# Mutating a helical minibinder against ribosomal protein uL13

This site on uL13, a large ribosomal subunit protein from the Parcubacteria group, mixes lysines and arginines with exposed aromatic and aliphatic side chains. A binder has to cover those greasy patches while leaving the charges beside them a partner or access to water.

Target sequence: MIKIDANNLILGRVATEIATYLLGKHRASYVPYKITGEIVEVNNSEKIVVTGKKMLQKNYYHHTGYPGHLKTIKMKELSKADLLRQAVWNMLPKNKLRVERFKLLKLV

Starting binder, 94 residues: SNDIHRYIFIMLLNAYFRLSNGEELGEPEREAIEVIAQVLESRDEEYIEDATEALIAVAEESEEARELILRTLREAAKDEEIRDIAEEIIEEIQ

Structure prediction before any mutation:
């Protein structure tokens, strides 16, 4: 298990570090076709530094895609944990191991 | 803009995270599944691919979520513009 304190860490940099551990690239036994990563426990995810326009900050309503059954959603404000999970997902290779690697991420 | 598509995808990741930890879907995650047609209609291959992977993963974590996803995708398949995509995802989940 790898423990990361995300306090004051920049979103993109901490996401890259997390992805490295999830892949297992920090280990000599790393091979791209096996699960060699570790559980990564991240603390203080709400204290990460987010820059630019990465956060959604407004309620938004959409209709569903078919007539007579309109459904409107109200977009909640995204948390920094939400943004971190997306950033980590985006940095994992697009293959059938992606989900299993993503599952090793724990935000506390 | 892509704000709604990105939001829906983030809620699908939240669904996976909650279910994989033994929690239940919250309202935002359930609503995102129910409007998945928005992502399929976008023609944004990256968002469609990411959403597809997330839906399959969510469906594997909970029978209840699987049934919600399948029902939603069958409704989406009524739209000719996204039918092929919706049916492809259904086939992968079944």
């Amino acid at each position: 298990m790898i423990k990361i304190d995300a306090n004051n860490l920049i979103l993109g940099r901490v996401a890259t570090e997390i992805a490295t551990y999830l892949l297992g690239k920090h280990r000599a036994s790393y091979v791209p076709y096996k699960i060699t990563g570790e559980i990564v426990e991240v603390n203080n995810s709400e204290k990460i530094v987010v820059t630019g326009k990465k956060m959604l900050q407004k309620n938004y309503y959409h209709h569903t895609g078919y007539p007579g059954h309109l459904k409107t959603i109200k977009m909640k404000e995204l948390s920094k944990a939400d943004l971190l999970r997306q950033a980590v997902w985006n940095m994992l290779p697009k293959n059938k191991l992606r989900v299993e690697r993503f599952k090793l991420l724990k935000l506390v | 803009s892509n704000d709604i598509h990105r939001y829906i995808f983030i809620m699908l990741l939240n669904a996976y995270f909650r279910l994989s930890n033994g929690e239940e879907l919250g309202e935002p995650e359930r609503e995102a599944i129910e409007v998945i047609a928005q992502v399929l209609e976008s023609r944004d291959e990256e968002y469609i691919e990411d959403a597809t992977e997330a839906l399959i993963a969510v469906a594997e974590e909970s029978e209840e979520a699987r049934e919600l996803i399948l029902r939603t995708l069958r409704e989406a398949a009524k739209d000719e513009e996204i039918r092929d995509i919706a049916e492809e995802i259904i086939e992968e989940i079944q």

All structures here are predicted, and each verdict on binding is computed from them rather than measured. Every variant is built on the best design so far and compared with it, and mutations always belong to the binder.

In the starting model, helix 1 runs along the target's K76, L78, Q86, W89 and F102. Helix 2 meets the strand carrying target K71 and I73, and helix 3 faces target R98 and V99.

## Variant 1: S20V/E41R

S20 in helix 1 has no steady target contact, and E41 in helix 2 only grazes target G65. The modelled interface improves, making this the best design so far.

V20 packs against target K103, which also gains a salt bridge from binder E61, while R41 still just brushes G65. Valine plausibly offers the lysine's hydrocarbon stem a better surface than serine does, though the two mutations are not tested separately.

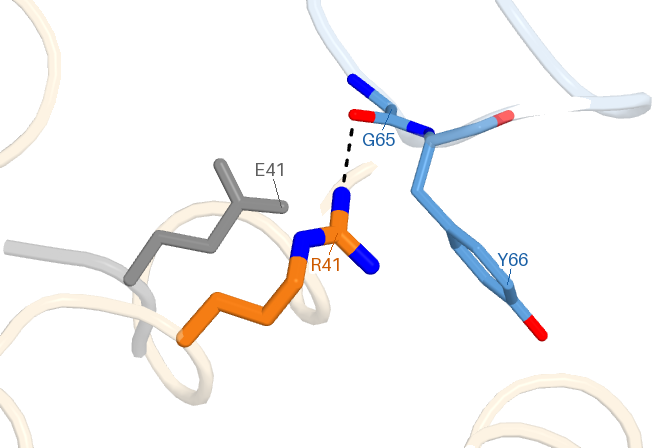
E41R near target G65 and Y66, with the old side chain gray, the new one orange and target residues blue. These views use one predicted model apiece and draw its polar contacts as dashes; the description keeps to bonds found in a majority of the models.

## Variant 2: N14Q/E53M

N14 in helix 1 hydrogen-bonds to target D82 and R85. E53 in helix 3 packs on target W89 and V99 and forms a salt bridge with R98. With both replaced, the modelled interface deteriorates sharply.

The longer Q14 bonds to target K76 instead, and M53 keeps the packing but cannot pair with R98. Either loss of polar partners could be responsible.

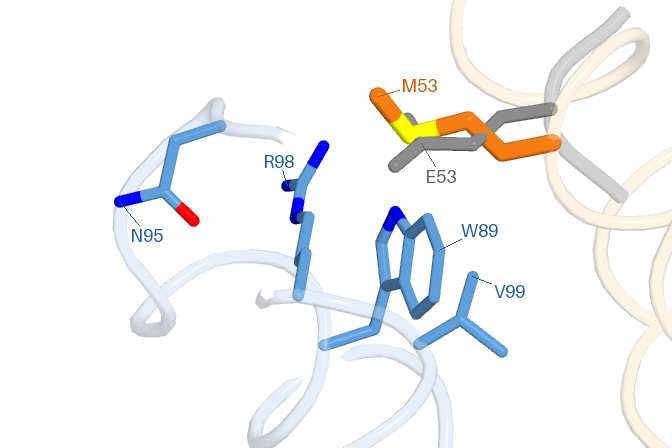
E53M beside target W89, R98 and V99.

## Variant 3: R6L/F9Y

In helix 1, R6 hydrogen-bonds to and packs on target Q86, while F9 lies against Q86 and W89. The result is a large deterioration of the modelled interface.

L6 hardly reaches Q86. Y9 gains hydrogen bonds to target W89 and N90, but binder D50 loses its own bond to W89. The new bonds apparently fail to repay those they accompany the loss of.

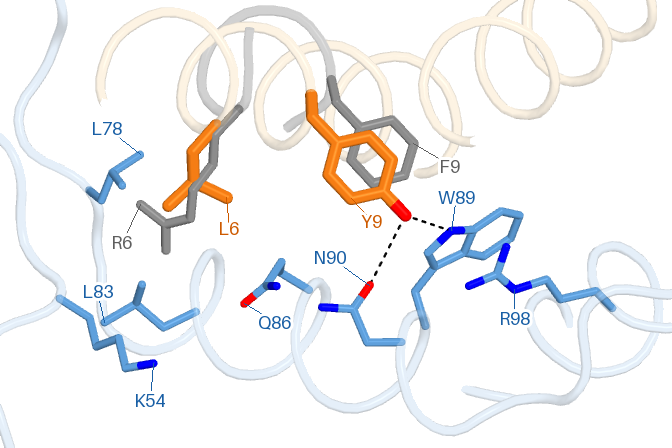
R6L and F9Y around target Q86, W89 and N90.

## Variant 4: Y7F/L13M

Y7 packs on target M75, K76 and L78 and hydrogen-bonds to the K76 backbone. L13, further along helix 1, touches target Q86, W89 and F102. The modelled interface deteriorates markedly.

F7 keeps the packing and adds target I73, but has no hydroxyl for the backbone bond. M13 loses Q86, and binder Y16 and V20 shed contacts too, suggesting that this stretch of helix sits less snugly.

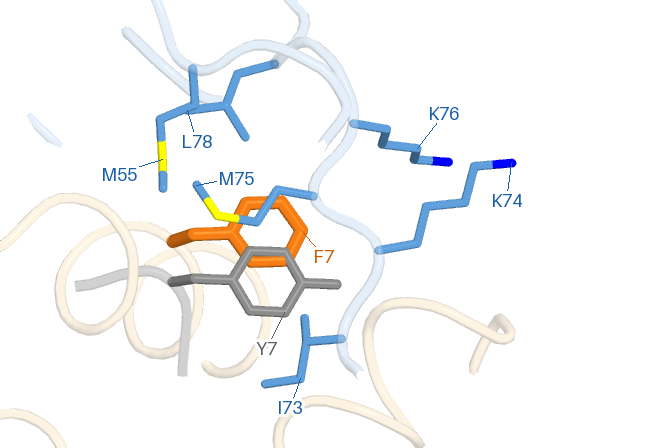
Y7F among target I73, M75, K76 and L78.

## Variant 5: N14Q/A37Y/E53Q

N14 bonds to target D82 and R85, E53 pairs with target R98, and A37 in helix 2 has no steady contact. Here the modelled interface deteriorates severely, with no reliable binding pose.

New contacts therefore cannot be read. Glutamine lengthens position 14 and removes the charge at 53, either of which may disturb the polar pairing.

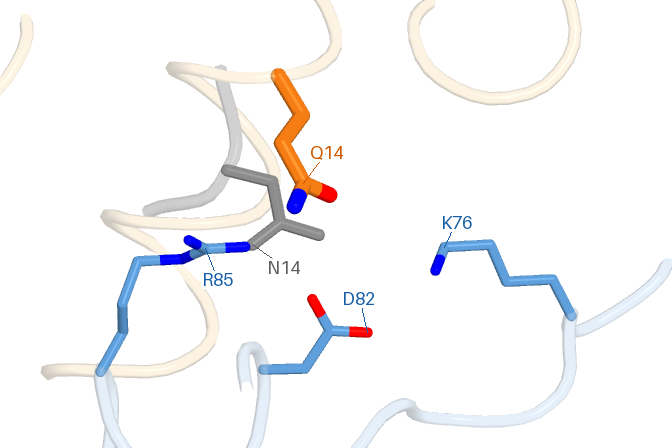
N14Q near target K76, D82 and R85, with the variant laid onto the earlier design's pose.

## Variant 6: M11E/E53K

M11 in helix 1 rests on target K76, and E53 lies against target W89, V99 and R98. A steep deterioration of the modelled interface follows.

E11 adds a salt bridge to K76, but K53 retains only W89. A positive charge facing R98 is a likely liability, although the neutral replacements also fare badly, pointing to the missing acid as a shared problem.

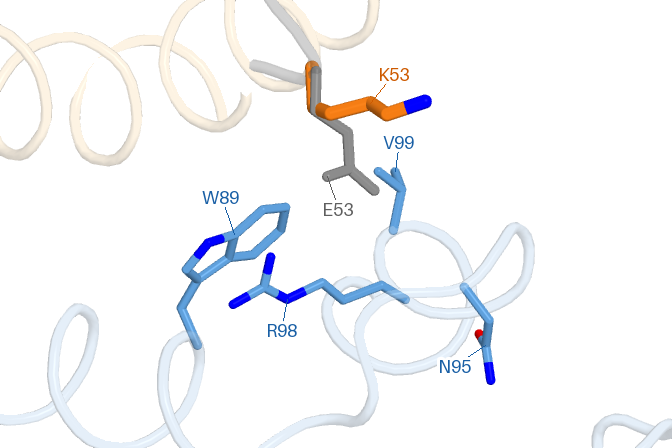
E53K beside target W89, R98 and V99.

## Variant 7: I4V/E61A

I4, early in helix 1, packs on target H62 and M75. E61 in helix 3 forms a salt bridge with target K103. The modelled interface deteriorates.

The smaller V4 touches target Y61 instead, and A61 has no steady partner. Binder V20 also leaves K103, so weakening at either end of the interface could explain the result.

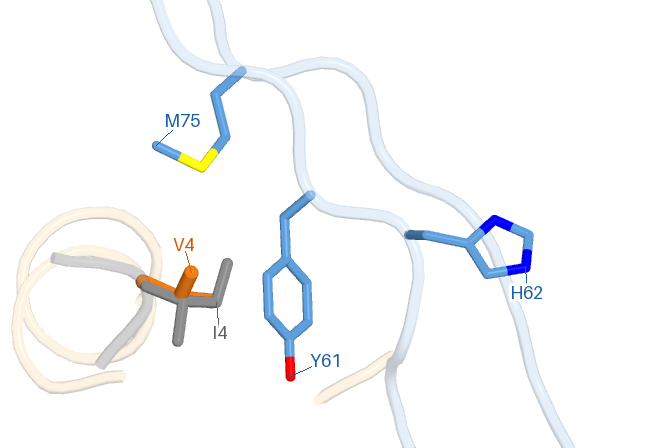
I4V near target Y61, H62 and M75.

## Variant 8: Y16W/A57P

Y16 in helix 1 covers target V99, F102 and K103, and A57 in helix 3 also touches V99. This pair makes the modelled interface deteriorate.

W16 loses V99, P57 keeps it, and binder V20 loses K103. The larger ring may fit less well, or proline may distort helix 3.

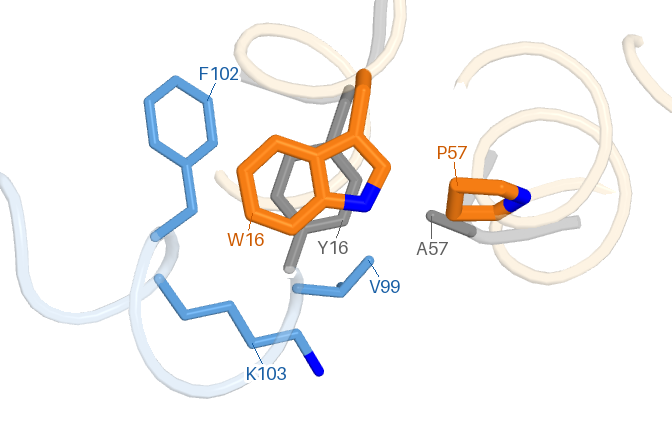
Y16W and A57P facing target V99, F102 and K103.

## Variant 9: I10P/D50S/D79S

I10 in helix 1 packs on target L78, D82 and Q86. D50 in helix 3 hydrogen-bonds to target W89 and pairs with R98, while the loop residue D79 has no steady contact. The modelled interface deteriorates drastically, leaving the binder's placement uncertain.

Proline removes a central hydrophobic side chain and a helical backbone hydrogen bond, and S50 gives up a charge. Both are plausible causes.

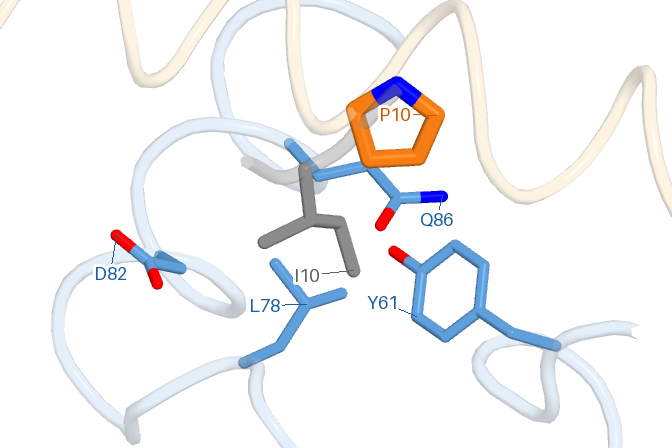
I10P near target L78, D82 and Q86.

## Variant 10: I10S/Y16D

I10 sits against target L78, D82 and Q86, and Y16 against target V99, F102 and K103. Deterioration of the modelled interface is severe, and no trustworthy pose emerges.

Two substantial side chains become small and polar, probably stripping helix 1 of much of its packing surface.

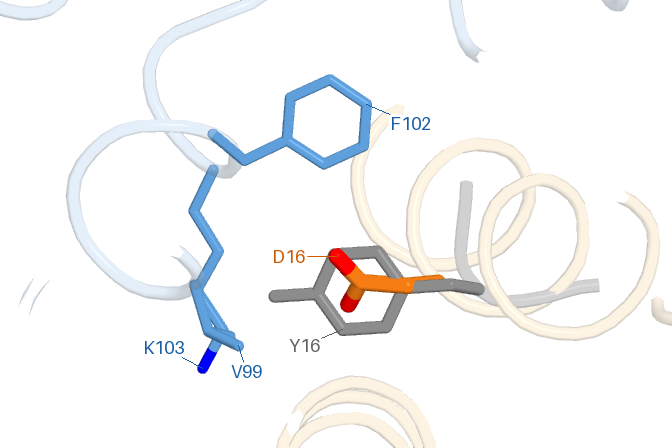
Y16D near target V99, F102 and K103.

## Variant 11: M11Y/N14I

M11 leans on target K76, one helical turn from N14 and its bonds to target D82 and R85. The modelled interface deteriorates greatly, and the prediction cannot place the binder with confidence.

Isoleucine has no side-chain group to bond with either charged residue, and the tyrosine might crowd K76.

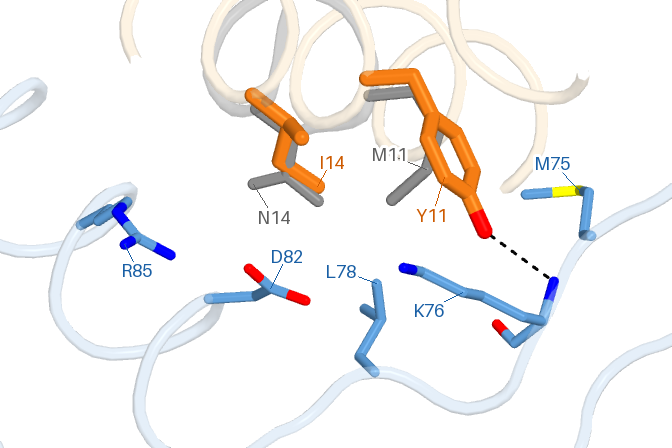
M11Y and N14I near target K76, D82 and R85.

## Variant 12: N14D/D50L/A76L

N14 engages target D82 and R85, D50 engages target W89 and R98, and binder A76 in helix 4 has no steady contact. The modelled interface suffers a major deterioration, with no dependable pose.

Aspartate matches asparagine in size but would bring negative charge close to D82. Leucine at 50 can make neither of the original polar interactions.

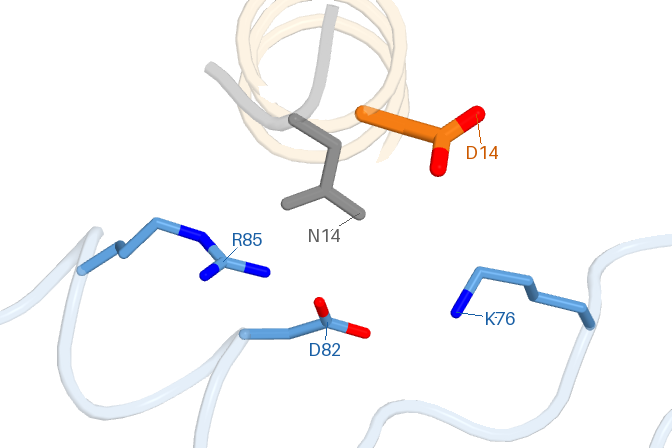
N14D near target K76, D82 and R85, with the variant laid onto the earlier design's pose.

## Variant 13: I4L/V20P

I4 contacts target H62 and M75, and V20 contacts target K103. With these mutations, the modelled interface deteriorates.

L4 keeps only H62, P20 has no steady contact, and binder A57 slips off target V99. Like valine, leucine at position 4 misses M75, hinting that isoleucine's shape matters, though proline could also be at fault.

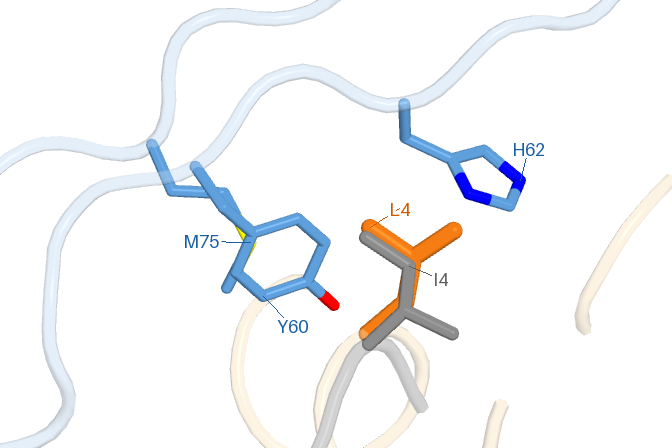
I4L near target Y60, H62 and M75.

## Variant 14: L13M/Y47W

L13 packs on target Q86, W89 and F102, whereas Y47 in helix 3 only skims Q86. The modelled interface deteriorates substantially.

W47 remains marginal, M13 holds only F102, and binder Y16 and V20 lose contacts. Both variants containing L13M show these neighbouring losses, suggesting that methionine cannot reproduce the branched leucine's fit.

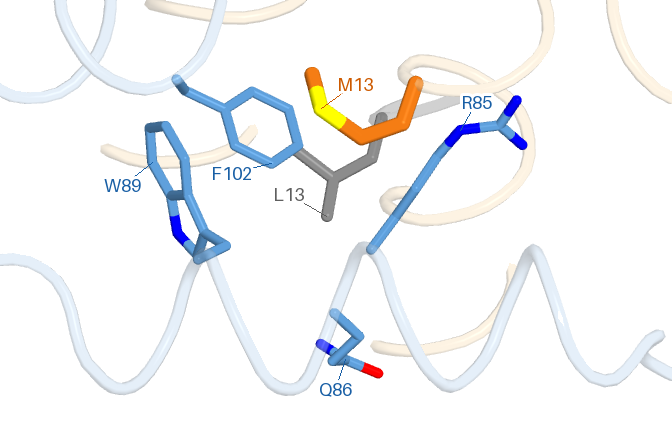
L13M among target Q86, W89 and F102.

## Variant 15: F9L/L13Q/N14D

F9 and L13 both pack on target Q86 and W89, L13 also reaches F102, and N14 bonds to target D82 and R85. A pronounced deterioration of the modelled interface results.

L9 loses steady contact and Q13 loses F102. D14 forms salt bridges with target K76 and R85 but sits close to the like-charged D82. Repulsion and lost packing probably outweigh the new pairs.

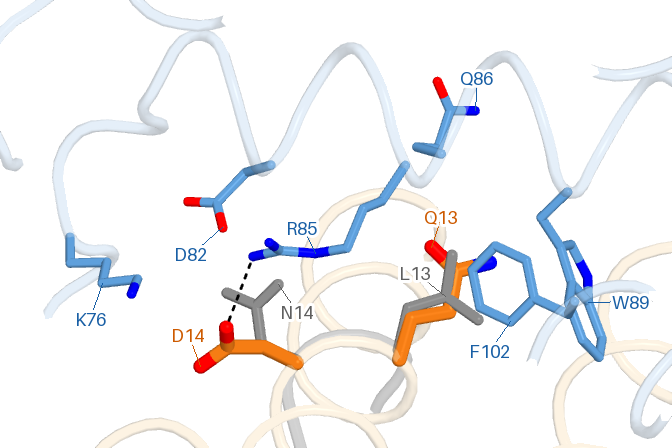
L13Q and N14D near target D82, R85, W89 and F102.

## Variant 16: D3Y/F17N/Q38M

In helix 1, D3 grazes target Y60 and M75, and F17 packs on target R85, F102 and L105. Q38 in helix 2 lightly touches target H62. The modelled interface improves, and this becomes the best design so far.

Y3 packs on target Q57, M38 settles on target T64 and I73, and N17 keeps only R85. New packing at two underused positions may outweigh the lost phenyl ring, but no single mutation can be credited.

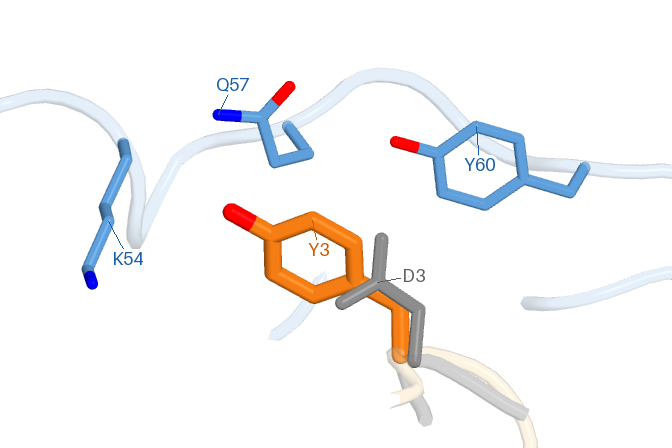
D3Y near target K54, Q57 and Y60.

## The resulting design

The overall best is variant 16, carrying D3Y/F17N/S20V/Q38M/E41R. Its modelled interface is confidently predicted and greatly improved over the start.

Final sequence: SNYIHRYIFIMLLNAYNRLVNGEELGEPEREAIEVIAMVLRSRDEEYIEDATEALIAVAEESEEARELILRTLREAAKDEEIRDIAEEIIEEIQ

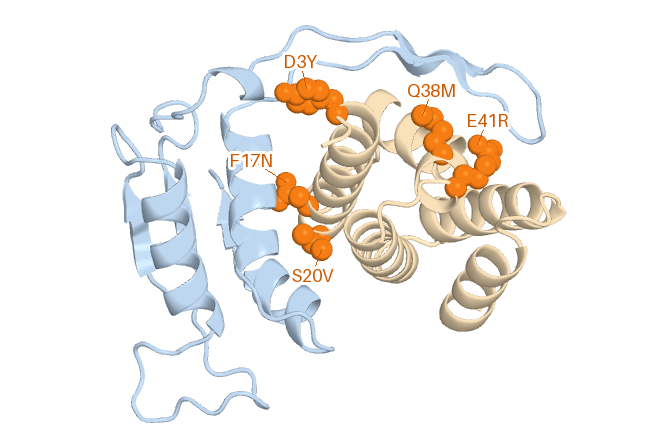
The final complex, with the target pale blue, the binder pale orange and side chains that differ from the start as orange spheres.

## What this target wants from a binder

Because mutations come in groups, the preferences at individual positions are inferences. The predictions favor a closely fitted hydrophobic face on helix 1: I4 on target H62 and M75, I10 on L78, F9 and L13 on W89, and Y16 on V99 and F102.

They also favor keeping the polar partners around that face. Binder R6 bonds to target Q86, the Y7 hydroxyl to the K76 backbone, and the short, neutral N14 to both D82 and R85. Acids at binder positions 50 and 53 pair with target R98, and E61 with K103.

The gains accompany added packing at the edges, with an aromatic ring at binder position 3 and aliphatic side chains at 20 and 38. The predictions argue against proline in the contacting helices, small polar residues in the hydrophobic face, negative charge beside target D82 and positive charge beside R98. Even conservative swaps at the centre accompany large losses in the modelled interface.